Researcher: The target is the enamine deaminase RidA from an unclassified Planctomycetota bacterium: MSDYFEEDMVRLTKVRAIKIRCGGFIPVDSTGEVPSLVPKEQFKLVFSNVKKALESMGSNLNRVVNMIIFLKNMDYWGEMNAVYREFVKSCPTRAAIGIQDLNKTYQIELVNIIAYKVAK

The starting binder is a nanobody, numbered sequentially rather than by an antibody scheme: DVQLQASGGGSVQAGGSLRLSCVASQNIVGSYVMGWYRQVPGSQRERVALIFLEVTMYAGSVEGRFTISRDNAKNSIYLQMNNLKPEDSAVYYCRADRGGGYWGQGTQVTVSS

How does it sit?

Modeller: Every structure and binding effect here is computed, not measured. The binder's Val33, Phe52, Val55 and Met57 cover a largely hydrophobic target surface that includes Ile68, Phe70, Ile97 and Val111. CDR3 runs along target residues 97 to 101. In the framework, Tyr37 hydrogen-bonds to target Asp101, and Arg47 forms salt bridges with target Asp101 and Glu109.

Researcher: Binder Val55, in CDR2, rests against target Ile68 and Asn112. Should Val55 to Asn be considered a downgrade?

Modeller: No, a predicted upgrade, and it carries forward. Asn keeps both contacts and adds hydrogen bonds to target Asn66 and Asn112. An amide probably suits this polar edge of the patch.

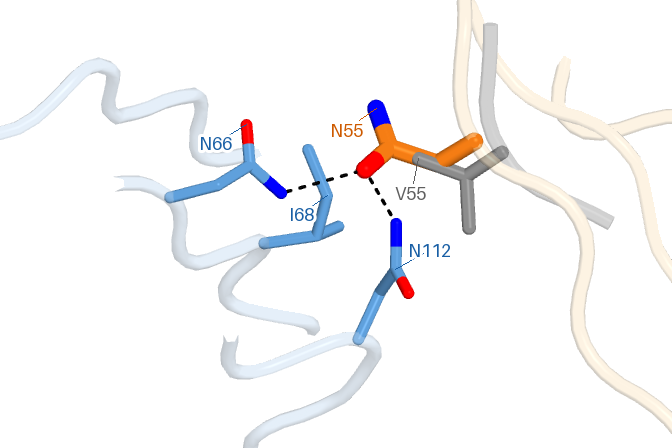
Val55 to Asn beside target Asn66, Ile68 and Asn112, with the old side chain gray, the new one orange and target residues blue. Each close-up shows one of several predicted models, with close polar atoms joined by dashes; only those that persist from model to model count as bonds in the text.

Researcher: Binder Val33, in CDR1, nestles against target Phe70, Ile97 and Ile99. What is the expected affinity change for Val33 to Phe?

Modeller: A large decrease, with no reliable docking. The ring may be too bulky for that space.

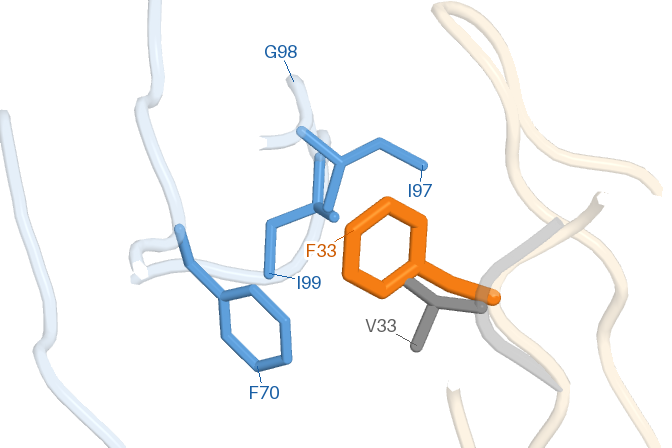
Val33 to Phe, overlaid on the earlier pose, with target Phe70, Ile97, Gly98 and Ile99.

Researcher: Binder Asn55 hydrogen-bonds to target Asn66 and Asn112. Hypothetically, would Asn55 to Asp make binding worse or better?

Modeller: Much worse, in prediction, and the pose becomes uncertain. Asp is similar in shape but cannot donate side-chain hydrogen bonds, and its charge is probably costly beside target Ile68.

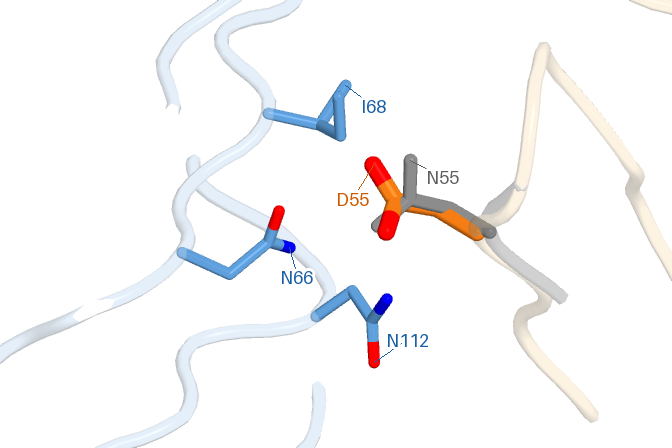
Asn55 to Asp, overlaid on the earlier pose, with target Asn66, Ile68 and Asn112.

Researcher: Back to binder Val33 and its three hydrophobic partners. After Val33 to Ala, is binding more or less avid?

Modeller: Far less, the prediction suggests, with no dependable placement. Ala likely leaves a gap. With Phe also losing, the site seems to need a close fit.

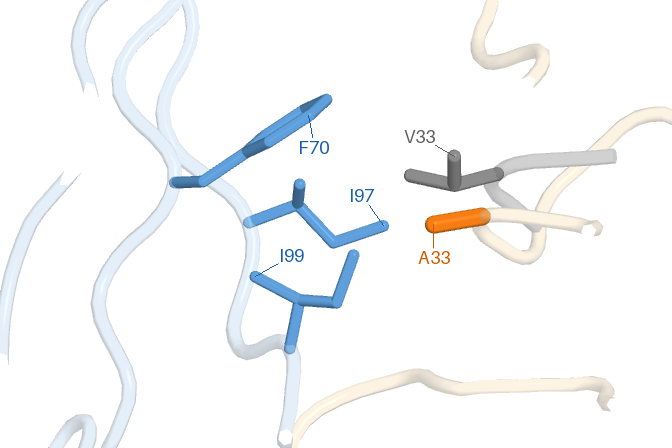
Val33 to Ala with target Phe70, Ile97 and Ile99.

Researcher: Binder Asp97, in CDR3, lies against target Ile99 and Gln100 and hydrogen-bonds to the backbone of Gln100 and Asp101. How's binding affected by Asp97 to Phe?

Modeller: Very negatively, as modelled, and no clear pose emerges. Phe cannot accept those hydrogen bonds, which probably anchor the loop.

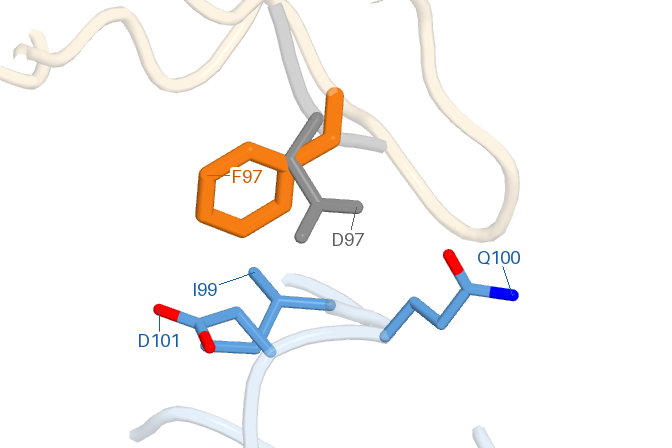
Asp97 to Phe, overlaid on the earlier pose, with target Ile99, Gln100 and Asp101.

Researcher: Binder Gly99 shares a backbone hydrogen bond with target Gly98. How does Gly99 to Asn stack up against the best design so far?

Modeller: Ahead in predicted binding, so it stays. The bond survives and Asn also leans against target Gly98, which may add a little fit.

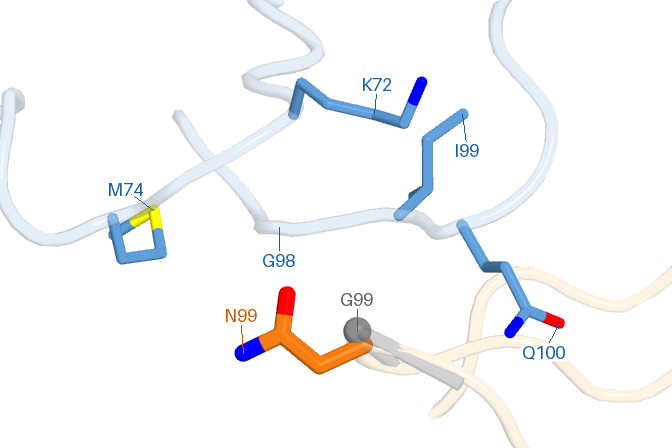
Gly99 to Asn with target Lys72, Met74, Gly98, Ile99 and Gln100.

Researcher: Binder Leu50, in CDR2, touches target Phe70, and binder Arg98 touches target Ile97. Is Leu50 to Gly with Arg98 to Leu a downgrade?

Modeller: Yes, a large predicted one, without a trustworthy pose. Gly removes a hydrophobic contact and Leu removes a long charged side chain, but this trial cannot apportion the blame.

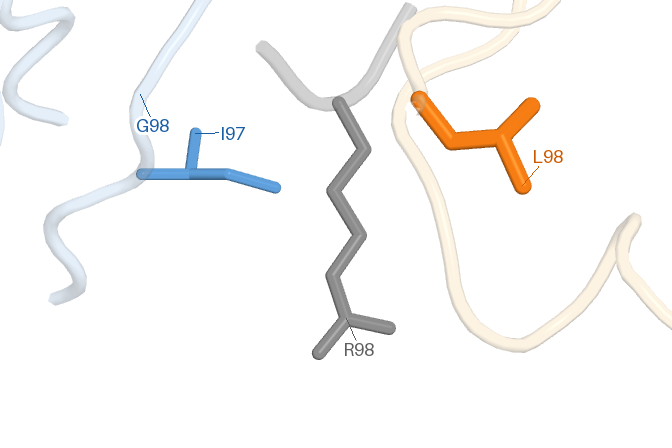
Arg98 to Leu, overlaid on the earlier pose, with target Ile97 and Gly98.

Researcher: Binder Asn99 both bonds to and leans on target Gly98. What affinity change is expected for Asn99 to Lys?

Modeller: A large decrease, although Lys keeps both contacts. Elsewhere, binder Arg47 takes over from Arg95 in a salt bridge to target Asp101. The contacts don't explain the loss, though repulsion from nearby target Lys72 is conceivable.

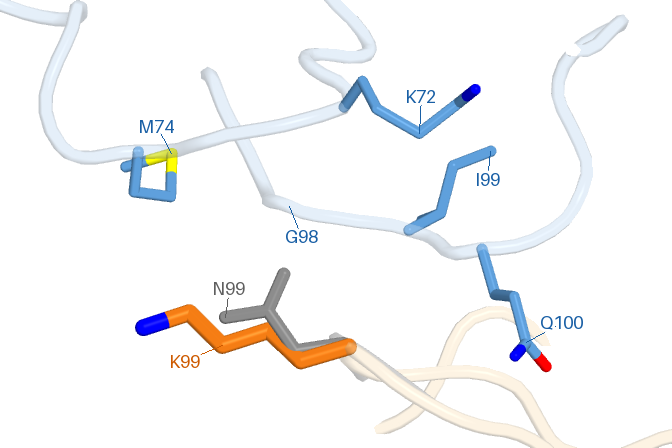
Asn99 to Lys with target Lys72, Met74, Gly98, Ile99 and Gln100.

Researcher: Binder Asp97 grips the target backbone but sits near the like charge of target Asp101, while binder Arg98 contacts target Ile97. Would Asp97 to Thr with Arg98 to His be worse or better?

Modeller: Much worse in computed binding, with the placement unresolved. Any relief of repulsion may be outweighed by lost anchoring, though either replacement could be responsible.

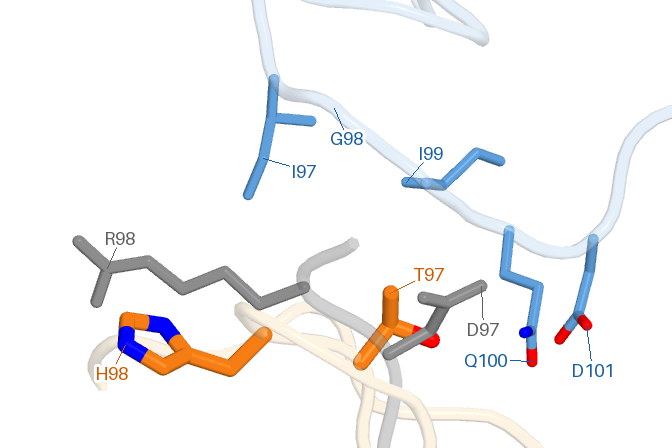
Asp97 to Thr and Arg98 to His, overlaid on the earlier pose, with target residues Ile97 through Asp101.

Researcher: Binder Thr56 grazes target Asn112, and binder Gly100 grazes target Gln100. After Thr56 to Leu with Gly100 to Ser, is binding more or less avid?

Modeller: More, by prediction, and both are kept. Leu56 makes no lasting contact, and Ser100 still only brushes target Gln100. However, binder Met57 gains contact with target Asn112, binder Gly101 gains a backbone hydrogen bond to target Gln100, and Arg47 replaces Arg95 in bridging to target Asp101. The benefit may be indirect, through how the loops settle.

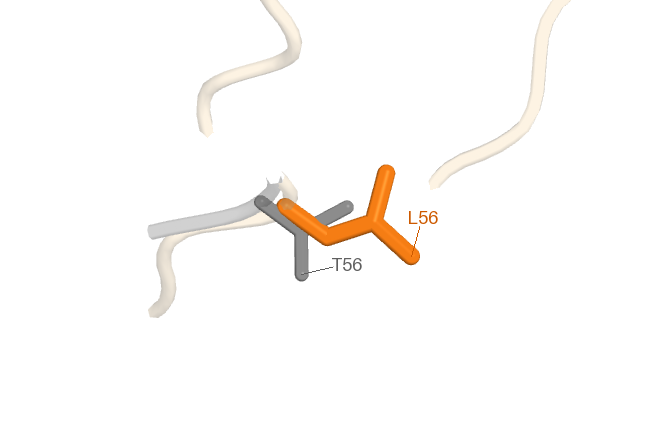
Thr56 to Leu, with no target residue close enough to draw.

Researcher: Binder Arg95, at the base of CDR3, now hydrogen-bonds to target Gln100. How's binding affected by Arg95 to Asn?

Modeller: The predicted effect is strongly negative, and the docking is unreliable. Asn is probably too short to reach, and it gives up a positive charge near target Asp101.

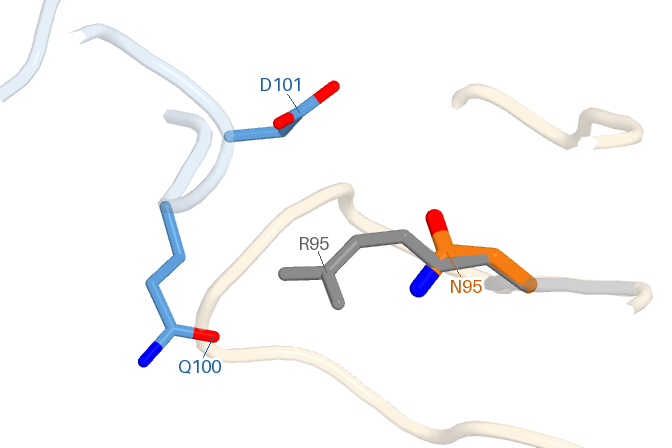
Arg95 to Asn, overlaid on the earlier pose, with target Gln100 and Asp101.

Researcher: Binder Asn55 bonds to target Asn66 and Asn112, and binder Met57 lies on target Val111 and Asn112. How does Asn55 to Leu with Met57 to Gln stack up?

Modeller: Far behind the best design so far, as computed. Leu contacts target Phe70, Val111 and Asn112 but makes no hydrogen bonds. Gln only skims target Glu109 and Val111, and binder Arg95 loses its bond. Both positions plausibly get the wrong polarity, but their effects aren't separated.

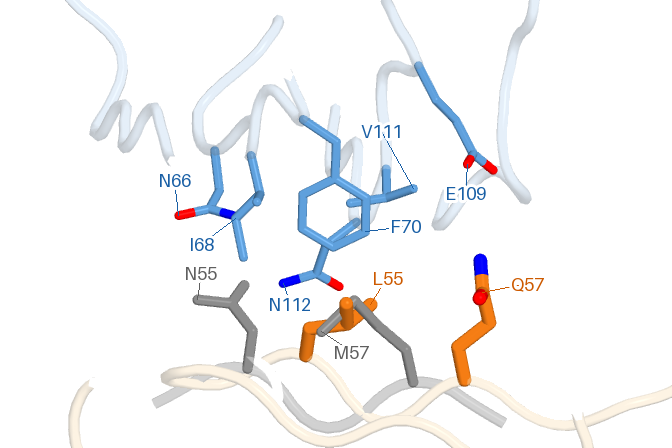
Asn55 to Leu and Met57 to Gln with target Asn66, Ile68, Phe70, Glu109, Val111 and Asn112.

Researcher: Binder Leu56 has no consistent target partner. Is reversing it, Leu56 to Thr, a downgrade?

Modeller: Yes, a predicted downgrade, though Thr regains a faint touch on target Asn112. Since Ser100 is still present, Leu56 itself contributes, for reasons its contacts don't show.

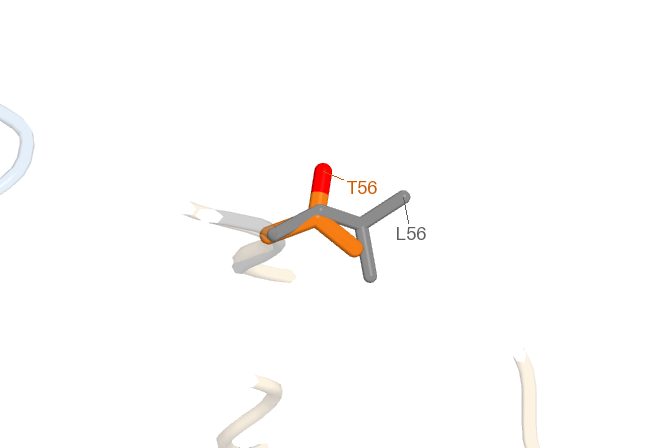
Leu56 to Thr, with no target residue near enough to draw.

Researcher: Binder Arg95 bonds to target Gln100, which binder Ser100 brushes. What change is expected for Arg95 to Ala with Ser100 to Phe?

Modeller: A large drop in affinity, with no convincing pose. Losing Arg95 could suffice, as the Asn replacement suggests, so this says little about Phe.

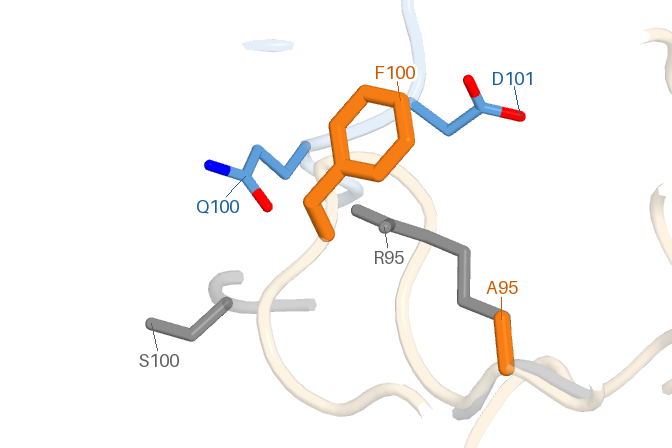
Arg95 to Ala and Ser100 to Phe, overlaid on the earlier pose, with target Gln100 and Asp101.

Researcher: Binder Asn99 still holds its backbone bond to target Gly98. Would Asn99 to Thr make things worse or better?

Modeller: Predicted binding is much worse. Thr makes a backbone hydrogen bond with target Gln100 instead, while binder Arg95 and Gly101 lose theirs to that residue. Its branched side chain may distort a loop shape that Gly and Asn accommodate.

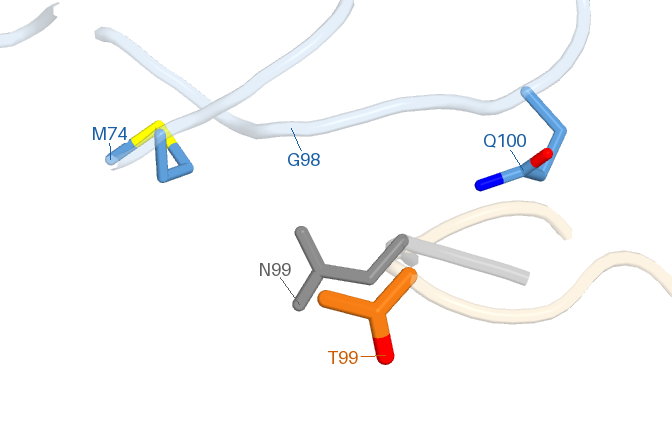
Asn99 to Thr with target Met74, Gly98 and Gln100.

Researcher: Binder Asn55 has its two asparagine partners, and binder Gly101 has a backbone bond to target Gln100. After Asn55 to Val with Gly101 to Asp, is binding more or less avid?

Modeller: Far less, as modelled. Val keeps the packing without the hydrogen bonds, and the new Asp merely rests on target Gln100. Binder Arg95 switches to target Asp101 and Asn99 bonds to target Gln100, while Leu50 loses target Phe70 and Met57 loses target Asn112. Val already trailed Asn here, so the added Asp's share is unclear.

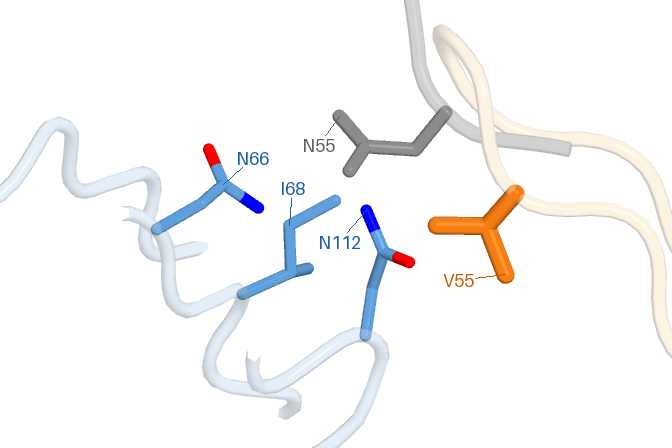
Asn55 to Val with target Asn66, Ile68 and Asn112.

Researcher: Binder Arg98 lies against target Ile97. How's binding affected by Arg98 to Ile?

Modeller: Very negatively, in prediction, with no settled pose. A hydrophobic partner evidently isn't enough to favor Ile. Arg's reach or charge may matter, which would also fit the pairs containing Leu or His here.

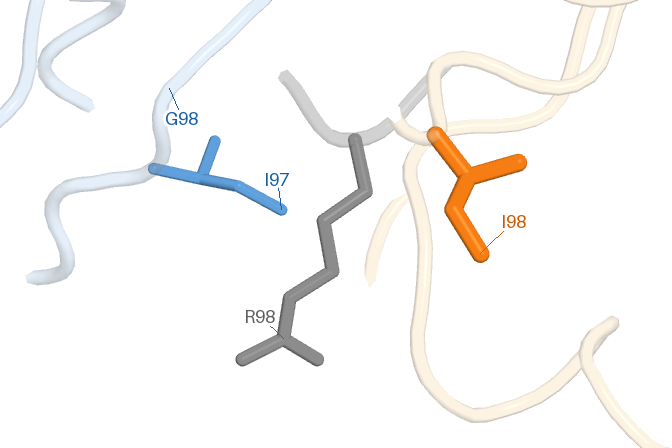
Arg98 to Ile, overlaid on the earlier pose, with target Ile97 and Gly98.

Researcher: Which design comes out best overall?

Modeller: The one with Val55 to Asn, Thr56 to Leu, Gly99 to Asn and Gly100 to Ser. Its predicted binding is far better than the start's, with moderate confidence in the interface.

Its sequence is: DVQLQASGGGSVQAGGSLRLSCVASQNIVGSYVMGWYRQVPGSQRERVALIFLENLMYAGSVEGRFTISRDNAKNSIYLQMNNLKPEDSAVYYCRADRNSGYWGQGTQVTVSS

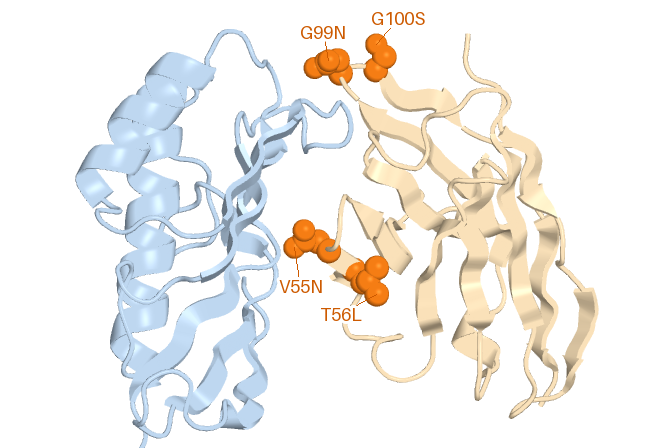
The final complex, with the target pale blue, the binder pale orange and the changed side chains as orange spheres.

Researcher: What does this target want from a binder?

Modeller: The predictions favor snug hydrophobic cover of target Ile68, Phe70, Ile97 and Val111. Binder position 33 prefers Val to larger Phe or smaller Ala, and is supported by Leu50, Phe52 and Met57, none tested alone. Facing target Asn66 and Asn112, position 55 does best with a neutral amide, and neighboring Leu56 helps without a steady contact.

Along target residues 97 to 101, they favor binder Asp97 gripping the backbone, long Arg side chains at 95 and 98, and Asn99 pairing with target Gly98. Binder Tyr37 and Arg47, never varied, meet target Asp101. They argue against an acid at binder position 55, Lys or Thr at 99, and trading the polar CDR3 anchors for hydrophobic side chains.